Interviewer: The binder covers a mostly helical surface on chorismate mutase from Streptomyces, where charged side chains lie among tyrosine and leucines.

The target sequence is MSAALDVAAPVTQAPQPVPASAGEQEVRARLAELDGQIITMVLRRAELARYDQSSRRLSGLPASELAWENAVLGRYADALGRQGADIGRALLTLSRLPPPYPSAGRGPSRAE

The starting minibinder, 91 residues long, is NKEIARELHRILLEILALVESGADPREKARKISRNLRRIKRIFERNKDNPLAAEAIAMPLRFLISVIELPEPKREAEELLEEVERHRRANQ

Folding the sequences together gives this model.
């Protein structure tokens, strides 16, 4: 079976994507596993961070504290470099506690 | 309500220590459940305080993610559902 006859761009048949090798597929499966673990930790961190913010709000303090947030950015930057600071910033944004009361009781028909 | 926040913090740390301990699973489950009932009492006493209800709901979400023992995990889920139902009704 000649490769030249089989690889000619067949006009009557849609091209098929070349599958990744078995080794590439295994590496990608392991990366997906790691991504799942990272996502789990990010969500867990966000939940605990929201608890911290809600506890502070209950105590009459601002939910967020700049010094604490800068310490988080520093920790990530120290471990991972400049891109680590970007990751830390995304984690802080992702874990923001919303304002304590939505304005739903004011009625949506008001021009505010 | 600094006192409520301190008590919740203490309870959360106590549950985390139990989760991380090597103690007997039945003993862990009983002690975790006892601490979840402490959270429930705080919620019941403070139903008219939306900030307290918020501060209770948030750690329950975290605790559900870390508690692996089925019975206390389910108790945490049921309590969270009750708290969130209350929060929605009072928004």
């Amino acid at each position: 079976m000649s490769a030249a006859l089989d690889v000619a761009a067949p006009v009557t048949q849609a091209p098929q994507p070349v599958p990744a090798s078995a080794g590439e597929q295994e590496v990608r499966a392991r990366l997906a596993e790691l991504d799942g673990q990272i996502i789990t930790m990010v969500l867990r961190r966000a939940e605990l961070a929201r608890y911290d913010q809600s506890s502070r709000r209950l105590s009459g303090l601002p939910a967020s504290e700049l010094a604490w947030e800068n310490a988080v950015l520093g920790r990530y930057a120290d471990a991972l470099g400049r891109q680590g600071a970007d990751i830390g910033r995304a984690l802080l944004t992702l874990s923001r506690l919303p304002p304590p009361y939505p304005s739903a009781g004011r009625g949506p028909s008001r021009a505010e | 309500n600094k006192e409520i926040a301190r008590e919740l913090h203490r309870i959360l740390l106590e549950i985390l220590a139990l989760v991380e301990s090597g103690a007997d699973p039945r003993e862990k489950a009983r002690k975790i459940s006892r601490n979840l009932r402490r959270i429930k009492r705080i919620f019941e006493r403070n139903k008219d305080n939306p900030l307290a209800a918020e501060a209770i709901a948030m750690p329950l979400r975290f605790l559900i993610s870390v508690i692996e023992l089925p019975e206390p995990k389910r108790e945490a889920e049921e309590l969270l559902e009750e708290v969130e139902r209350h929060r929605r009704a009072n928004q």

How do they meet?

Designer: The binder's first and third helices lie against the target's stretch from Arg44 to Ser59, with Leu97 contributing from a target loop. All structures and effects on binding here come from computed models of the complex, not from measurement. Each mutant is compared with the parent sequence, meaning the best design so far.

Interviewer: Binder Phe62, in the third helix, rests against the target's Arg44, Glu47 and Leu48. What is the expected effect of Phe62→Ile?

Designer: It is expected to diminish binding greatly, and no reliable complex emerges. A branched isoleucine probably cannot cover that patch as a flat ring does.

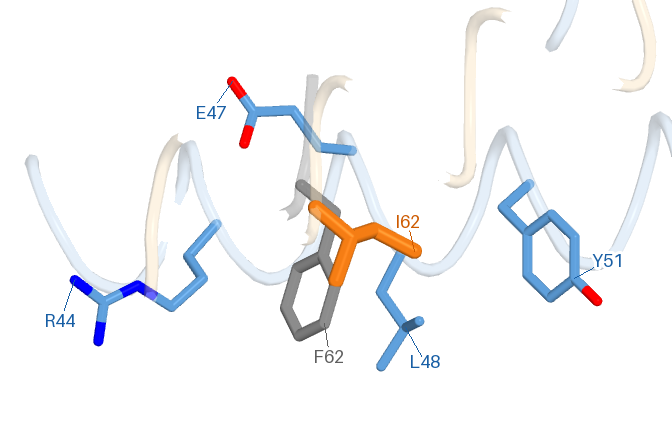
Phe62→Ile laid onto the parent's pose, with the old side chain gray, the new one orange, and target residues Arg44, Glu47, Leu48 and Tyr51 blue. The close-ups each come from a single predicted structure, whose polar contacts are dashed; some don't hold up in repeat predictions, and the text doesn't count them.

Interviewer: Lys2, in the binder's first helix, touches target Ser59. Would Lys2→Gln make a stronger or a weaker candidate?

Designer: Neither; it seems about equivalent. Glutamine keeps the contact, and binder Asn1 gains a hydrogen bond to the backbone of target Leu58. The charge appears dispensable, but the parent sequence stays.

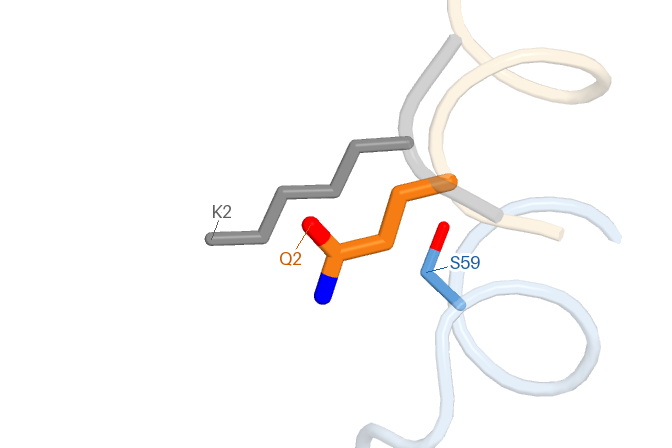
Lys2→Gln beside target Ser59.

Interviewer: Binder Arg61 lies against target Glu47. Does Arg61→Asn disrupt association?

Designer: No, predicted association is essentially unaffected. Asparagine still touches Glu47, and binder His9 settles against target Tyr51. The arginine has no modelled salt bridge to lose, which may explain the tolerance. We keep Arg61.

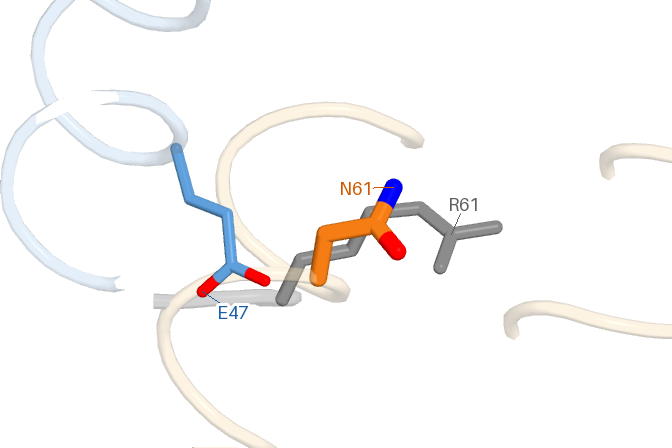
Arg61→Asn beside target Glu47.

Interviewer: Leu8, in the binder's first helix, only grazes target Tyr51. What should Leu8→Phe do?

Designer: It should weaken binding severely, and the model finds no convincing placement. So light a contact doesn't explain that; perhaps leucine's shape helps position the binder's helices.

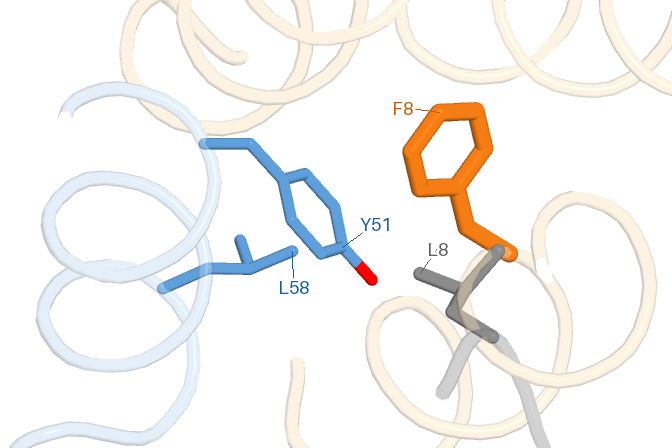
Leu8→Phe with target Tyr51 and Leu58.

Interviewer: Binder Lys2 touches target Ser59, while binder Glu54 meets target Ser54 and Leu97 and forms a salt bridge with Arg57. Is Lys2→Asn with Glu54→His stronger or weaker?

Designer: Much weaker, it seems, with no dependable pose. Histidine cannot supply the negative charge for that bridge. Since position 2 tolerates glutamine, I suspect the histidine, though this mutant doesn't separate the substitutions.

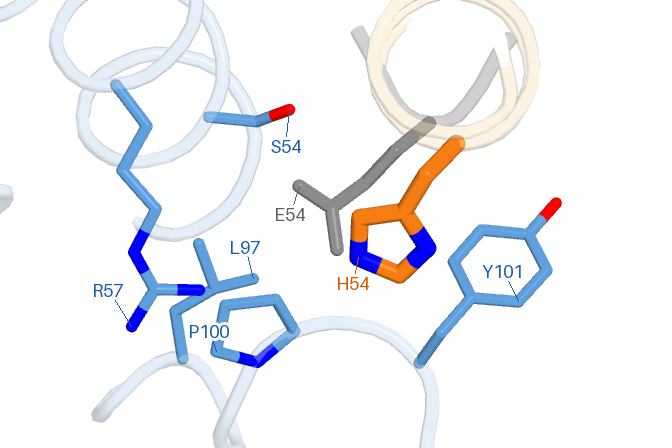
Glu54→His with target Ser54, Arg57, Leu97, Pro100 and Tyr101.

Interviewer: Met58, in the binder's third helix, sits among the target's Arg50, Tyr51 and Leu97. Does Met58→Phe disrupt association?

Designer: No, association is predicted to improve, and this becomes the parent sequence. Phenylalanine keeps the same partners. Binder His9 gains packing against target Tyr51, while binder Ala55 loses target Leu58. A rigid ring plausibly fills the site better than flexible methionine.

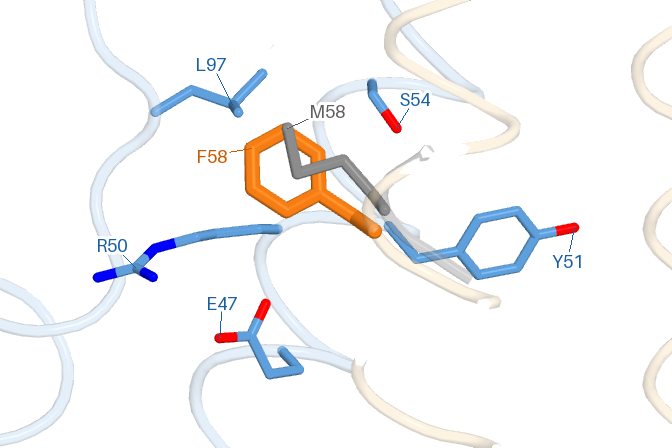
Met58→Phe with target Glu47, Arg50, Tyr51, Ser54 and Leu97.

Interviewer: Binder Ala55 now touches target Ser54. What do you expect from Ala55→Val?

Designer: A large loss of predicted binding. Valine reaches the target's Tyr51, Ser55 and Leu58 as well as Ser54, but those extra contacts may reflect crowding. Its branched side chain also suits a helix less well than alanine.

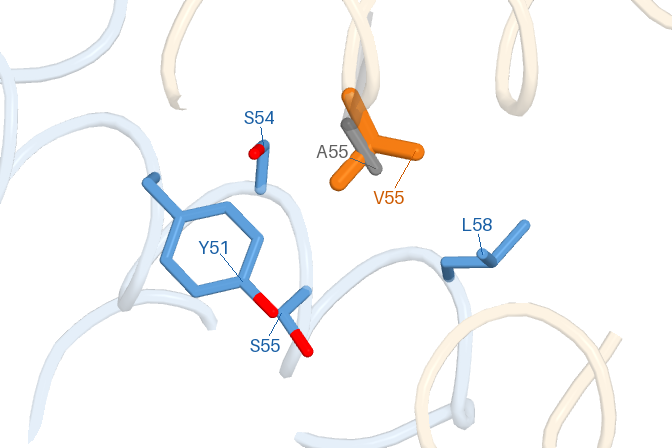
Ala55→Val with target Tyr51, Ser54, Ser55 and Leu58.

Interviewer: In this parent, Asn1 at the binder's tip touches target Leu58 and hydrogen-bonds to its backbone. Binder Phe58 meets target Arg50, Tyr51 and Leu97. How does Asn1→Val with Phe58→Trp compare?

Designer: It seems a weaker candidate. Valine keeps the contact without the hydrogen bond, and binder Lys2 loses target Ser59. Tryptophan retains the ring's partners but may be too bulky. Either substitution could be responsible.

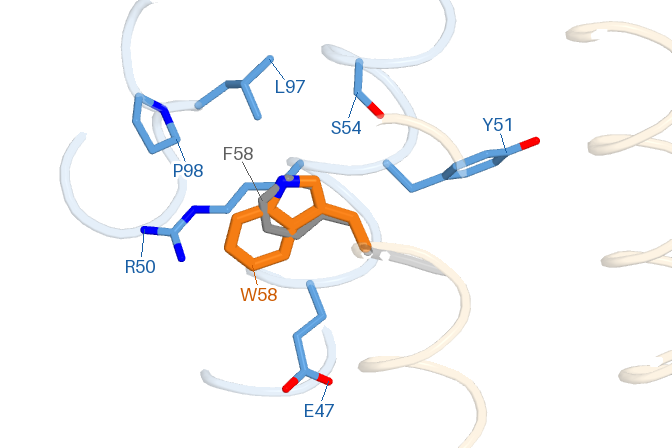
Phe58→Trp with target Glu47, Arg50, Tyr51, Ser54, Leu97 and Pro98.

Interviewer: Val19, in the binder's first helix, has no lasting target contact. Does Val19→Ala disrupt association when paired with Phe58→Asn, at that same ring site?

Designer: Yes, the prediction is poorer. Ala19 also stays clear of the target. Asn58 keeps the target's Arg50 and Tyr51 and hydrogen-bonds to Ser54, but loses Leu97, while binder Ala55 regains target Leu58. The new bond may not repay the lost ring, although Ala19 could also loosen the binder's fold.

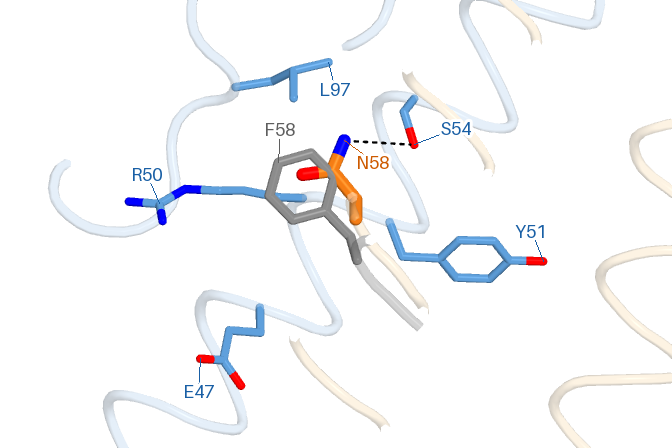
Phe58→Asn with target Glu47, Arg50, Tyr51, Ser54 and Leu97.

Interviewer: Binder Leu12 and Phe58 both lean on target Tyr51. What is the expected effect of Leu12→Tyr with Phe58→Asp?

Designer: Binding is expected to fall sharply, and no trustworthy complex forms. Burying a charge in the ring's place could be costly, and tyrosine could crowd its neighbours. I can't apportion the loss.

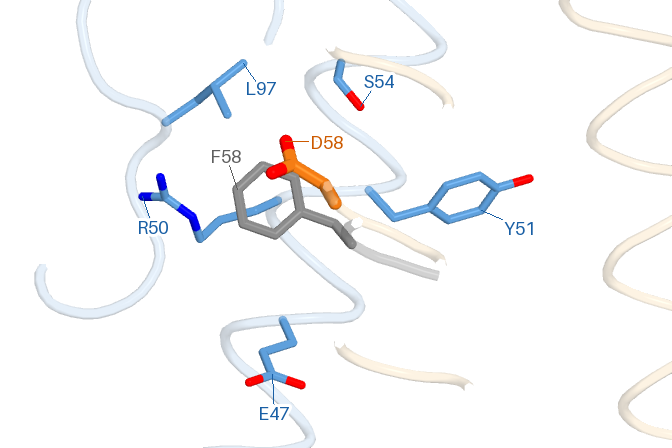
Phe58→Asp with target Glu47, Arg50, Tyr51, Ser54 and Leu97.

Interviewer: Binder Leu51, in the third helix, contacts target Arg57 and Leu58, and binder Leu8 skims target Tyr51. Would Leu8→Phe with Leu51→Phe be stronger or weaker?

Designer: Far weaker, it seems, with the placement uncertain. Leu8→Phe alone has that effect on the earlier parent, so this says little about phenylalanine at binder position 51.

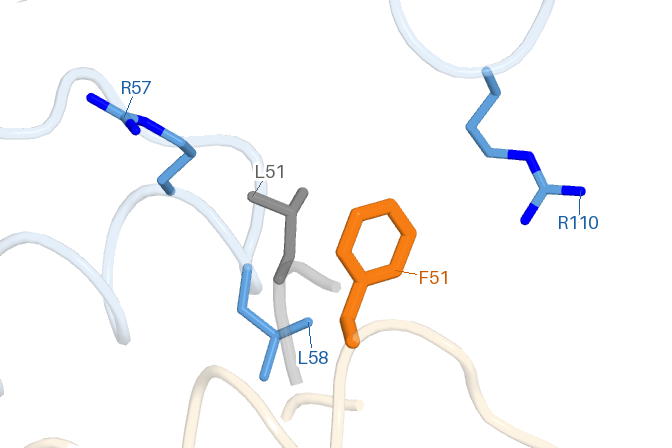
Leu51→Phe with target Arg57, Leu58 and Arg110.

Interviewer: Asn49, in a binder loop, just brushes target Leu58. Does Asn49→Glu disrupt association?

Designer: Yes, it is predicted to weaken. Glutamate makes fuller contact with that leucine, and binder Asn1 forms a backbone-to-backbone hydrogen bond with it. Those gains don't explain the decline; a charge beside a hydrophobic residue may be unfavorable.

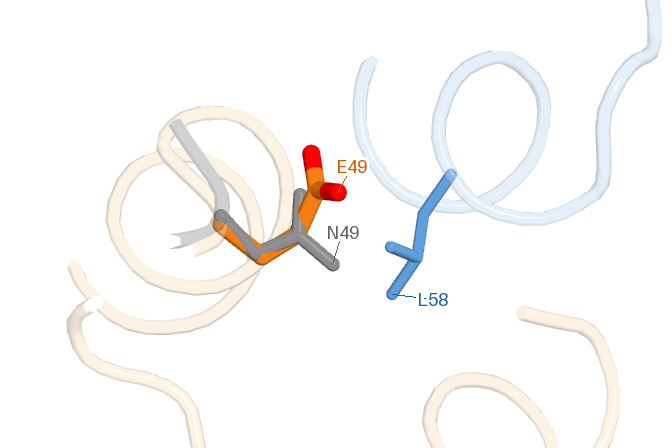
Asn49→Glu beside target Leu58.

Interviewer: Ala5, in the binder's first helix, lightly touches the target's Tyr51, Ser55, Leu58 and Ser59. Binder Glu54 bridges to target Arg57. What should Ala5→Met with Glu54→Ser do?

Designer: It should greatly diminish binding, and the model settles on no reliable arrangement. Methionine may not fit alanine's space, and serine cannot form the salt bridge. Either might suffice.

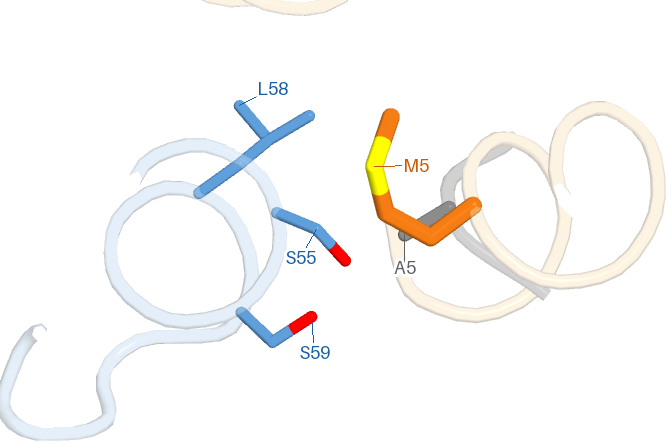
Ala5→Met with target Ser55, Leu58 and Ser59.

Interviewer: Back to binder Leu8, at the edge of target Tyr51. Is Leu8→Gln a stronger or a weaker candidate?

Designer: Much weaker, it seems, again without a credible pose. Both an aromatic and a polar replacement fare badly, so leucine's shape and hydrophobicity may together support the binder's structure.

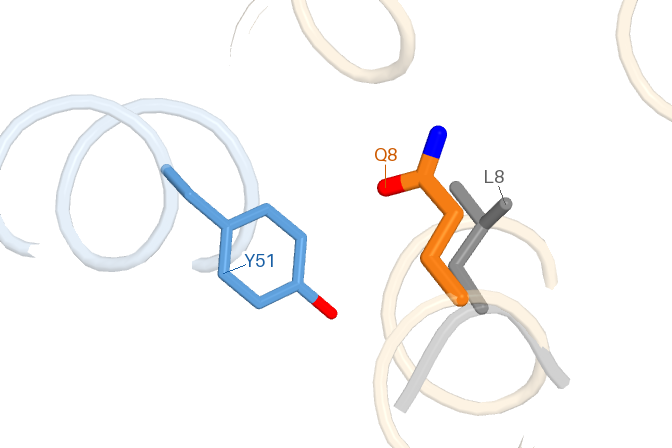
Leu8→Gln laid onto the parent's pose, beside target Tyr51.

Interviewer: Does Phe58→Leu, replacing the binder's ring among target Arg50, Tyr51 and Leu97, disrupt association?

Designer: Yes, severely in the prediction. The new side chain keeps Arg50 and Tyr51 but misses Leu97, which methionine, phenylalanine and tryptophan all reach. Reach probably matters, but it can't be everything: the asparagine mutant also misses Leu97 and suffers less.

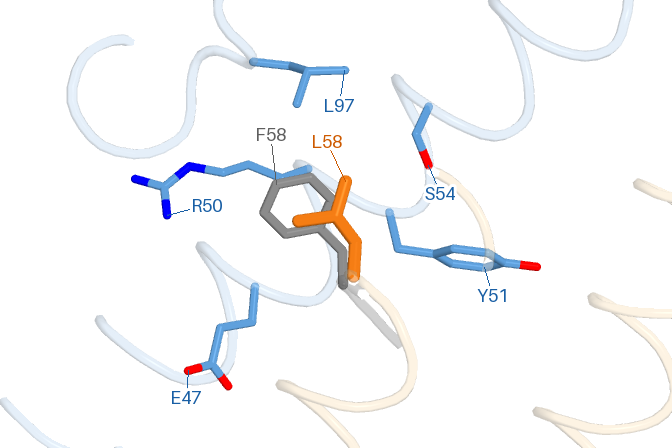
Phe58→Leu with target Glu47, Arg50, Tyr51, Ser54 and Leu97.

Interviewer: Binder Ala5 lies close to target Ser55 and Leu58, and binder Phe62 covers target Arg44, Glu47 and Leu48. What do you expect from Ala5→Glu with Phe62→Ala?

Designer: A steep drop in predicted binding, with no well-defined complex. Losing the ring could be enough, judging from the isoleucine mutant, but glutamate also brings bulk and charge into a seemingly tight spot.

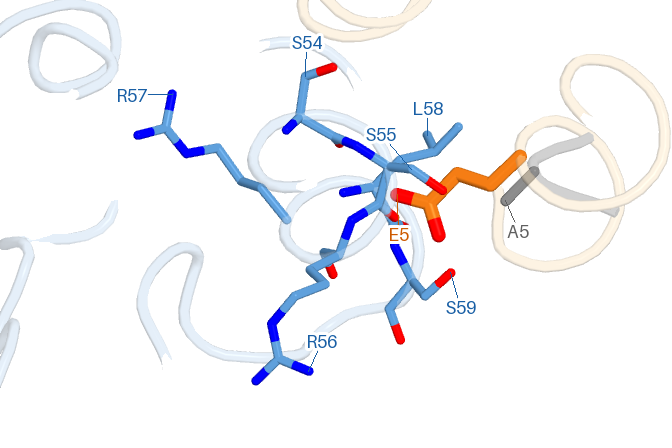
Ala5→Glu laid onto the parent's pose, with target Ser54, Ser55, Arg56, Arg57, Leu58 and Ser59.

Interviewer: At that same spot by target Ser55 and Leu58, would the binder be stronger or weaker with Ala5→Tyr alone?

Designer: Far weaker, it seems, and the pose is unreliable. This isolates position 5 and fits the methionine and glutamate mutants: the helix probably approaches too closely for a large side chain.

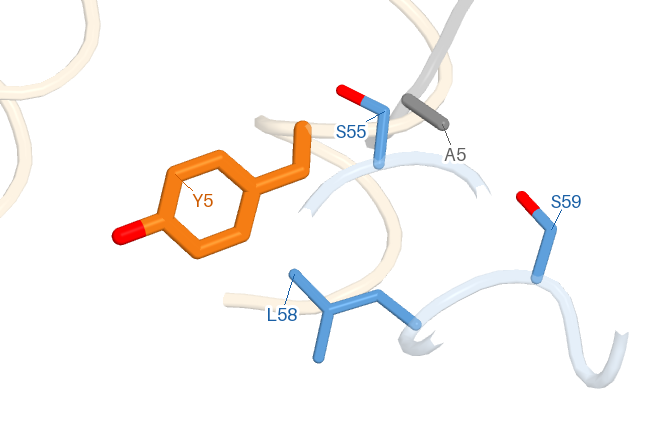
Ala5→Tyr with target Ser55, Leu58 and Ser59.

Interviewer: Ile4, in the binder's first helix, contacts target Leu58, and Pro59, in its third, contacts target Tyr51. Does Ile4→Val with Pro59→Met disrupt association?

Designer: No, association is predicted to improve greatly, and both substitutions carry forward. Each new residue keeps its partner, while binder Ala52 gains target Leu58 and binder Ala55 gains target Tyr51. Replacing proline may relax the helix, and the smaller valine may allow a closer approach. Neither can take the credit alone.

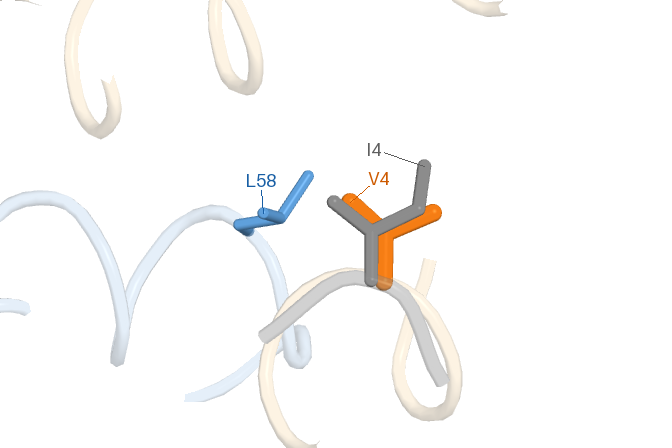
Ile4→Val beside target Leu58.

Interviewer: Which design comes out best overall?

Designer: That one, combining Ile4→Val, Met58→Phe and Pro59→Met. Its interface is confidently modelled, and its predicted binding is far better than the starting design's.

Its sequence is NKEVARELHRILLEILALVESGADPREKARKISRNLRRIKRIFERNKDNPLAAEAIAFMLRFLISVIELPEPKREAEELLEEVERHRRANQ

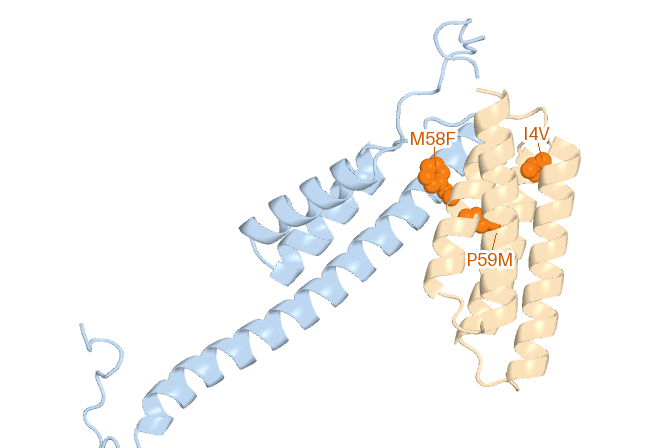
The final complex, with the target pale blue, the binder pale orange, and side chains that differ from the start as orange spheres.

Interviewer: What does this target want from a binder?

Designer: The predictions favor close, largely hydrophobic packing around the target's Tyr51 and Leu58. Binder His9, Leu12, Ala55, Phe58 and Met59 surround the tyrosine, with His9 also hydrogen-bonding to it. Binder Val4, Ala5, Leu51 and Ala52 meet the leucine. Valine at 4 and methionine at 59 are favored as a pair.

They favor phenylalanine at binder position 58, reaching target Leu97, and at 62, covering target Arg44, Glu47 and Leu48. Binder Ser65 hydrogen-bonds to target Arg44, and binder Glu54 pairs with target Arg57. That bridge looks worth keeping, though it is never changed alone.

Binder positions 2 and 61 tolerate the neutral polar replacements tested singly. The models argue against enlarging the binder's Ala5 or Ala55, replacing Leu8, putting glutamate at 49, or trading either phenylalanine for a branched aliphatic side chain. Added contacts alone are a poor guide to predicted binding on this surface.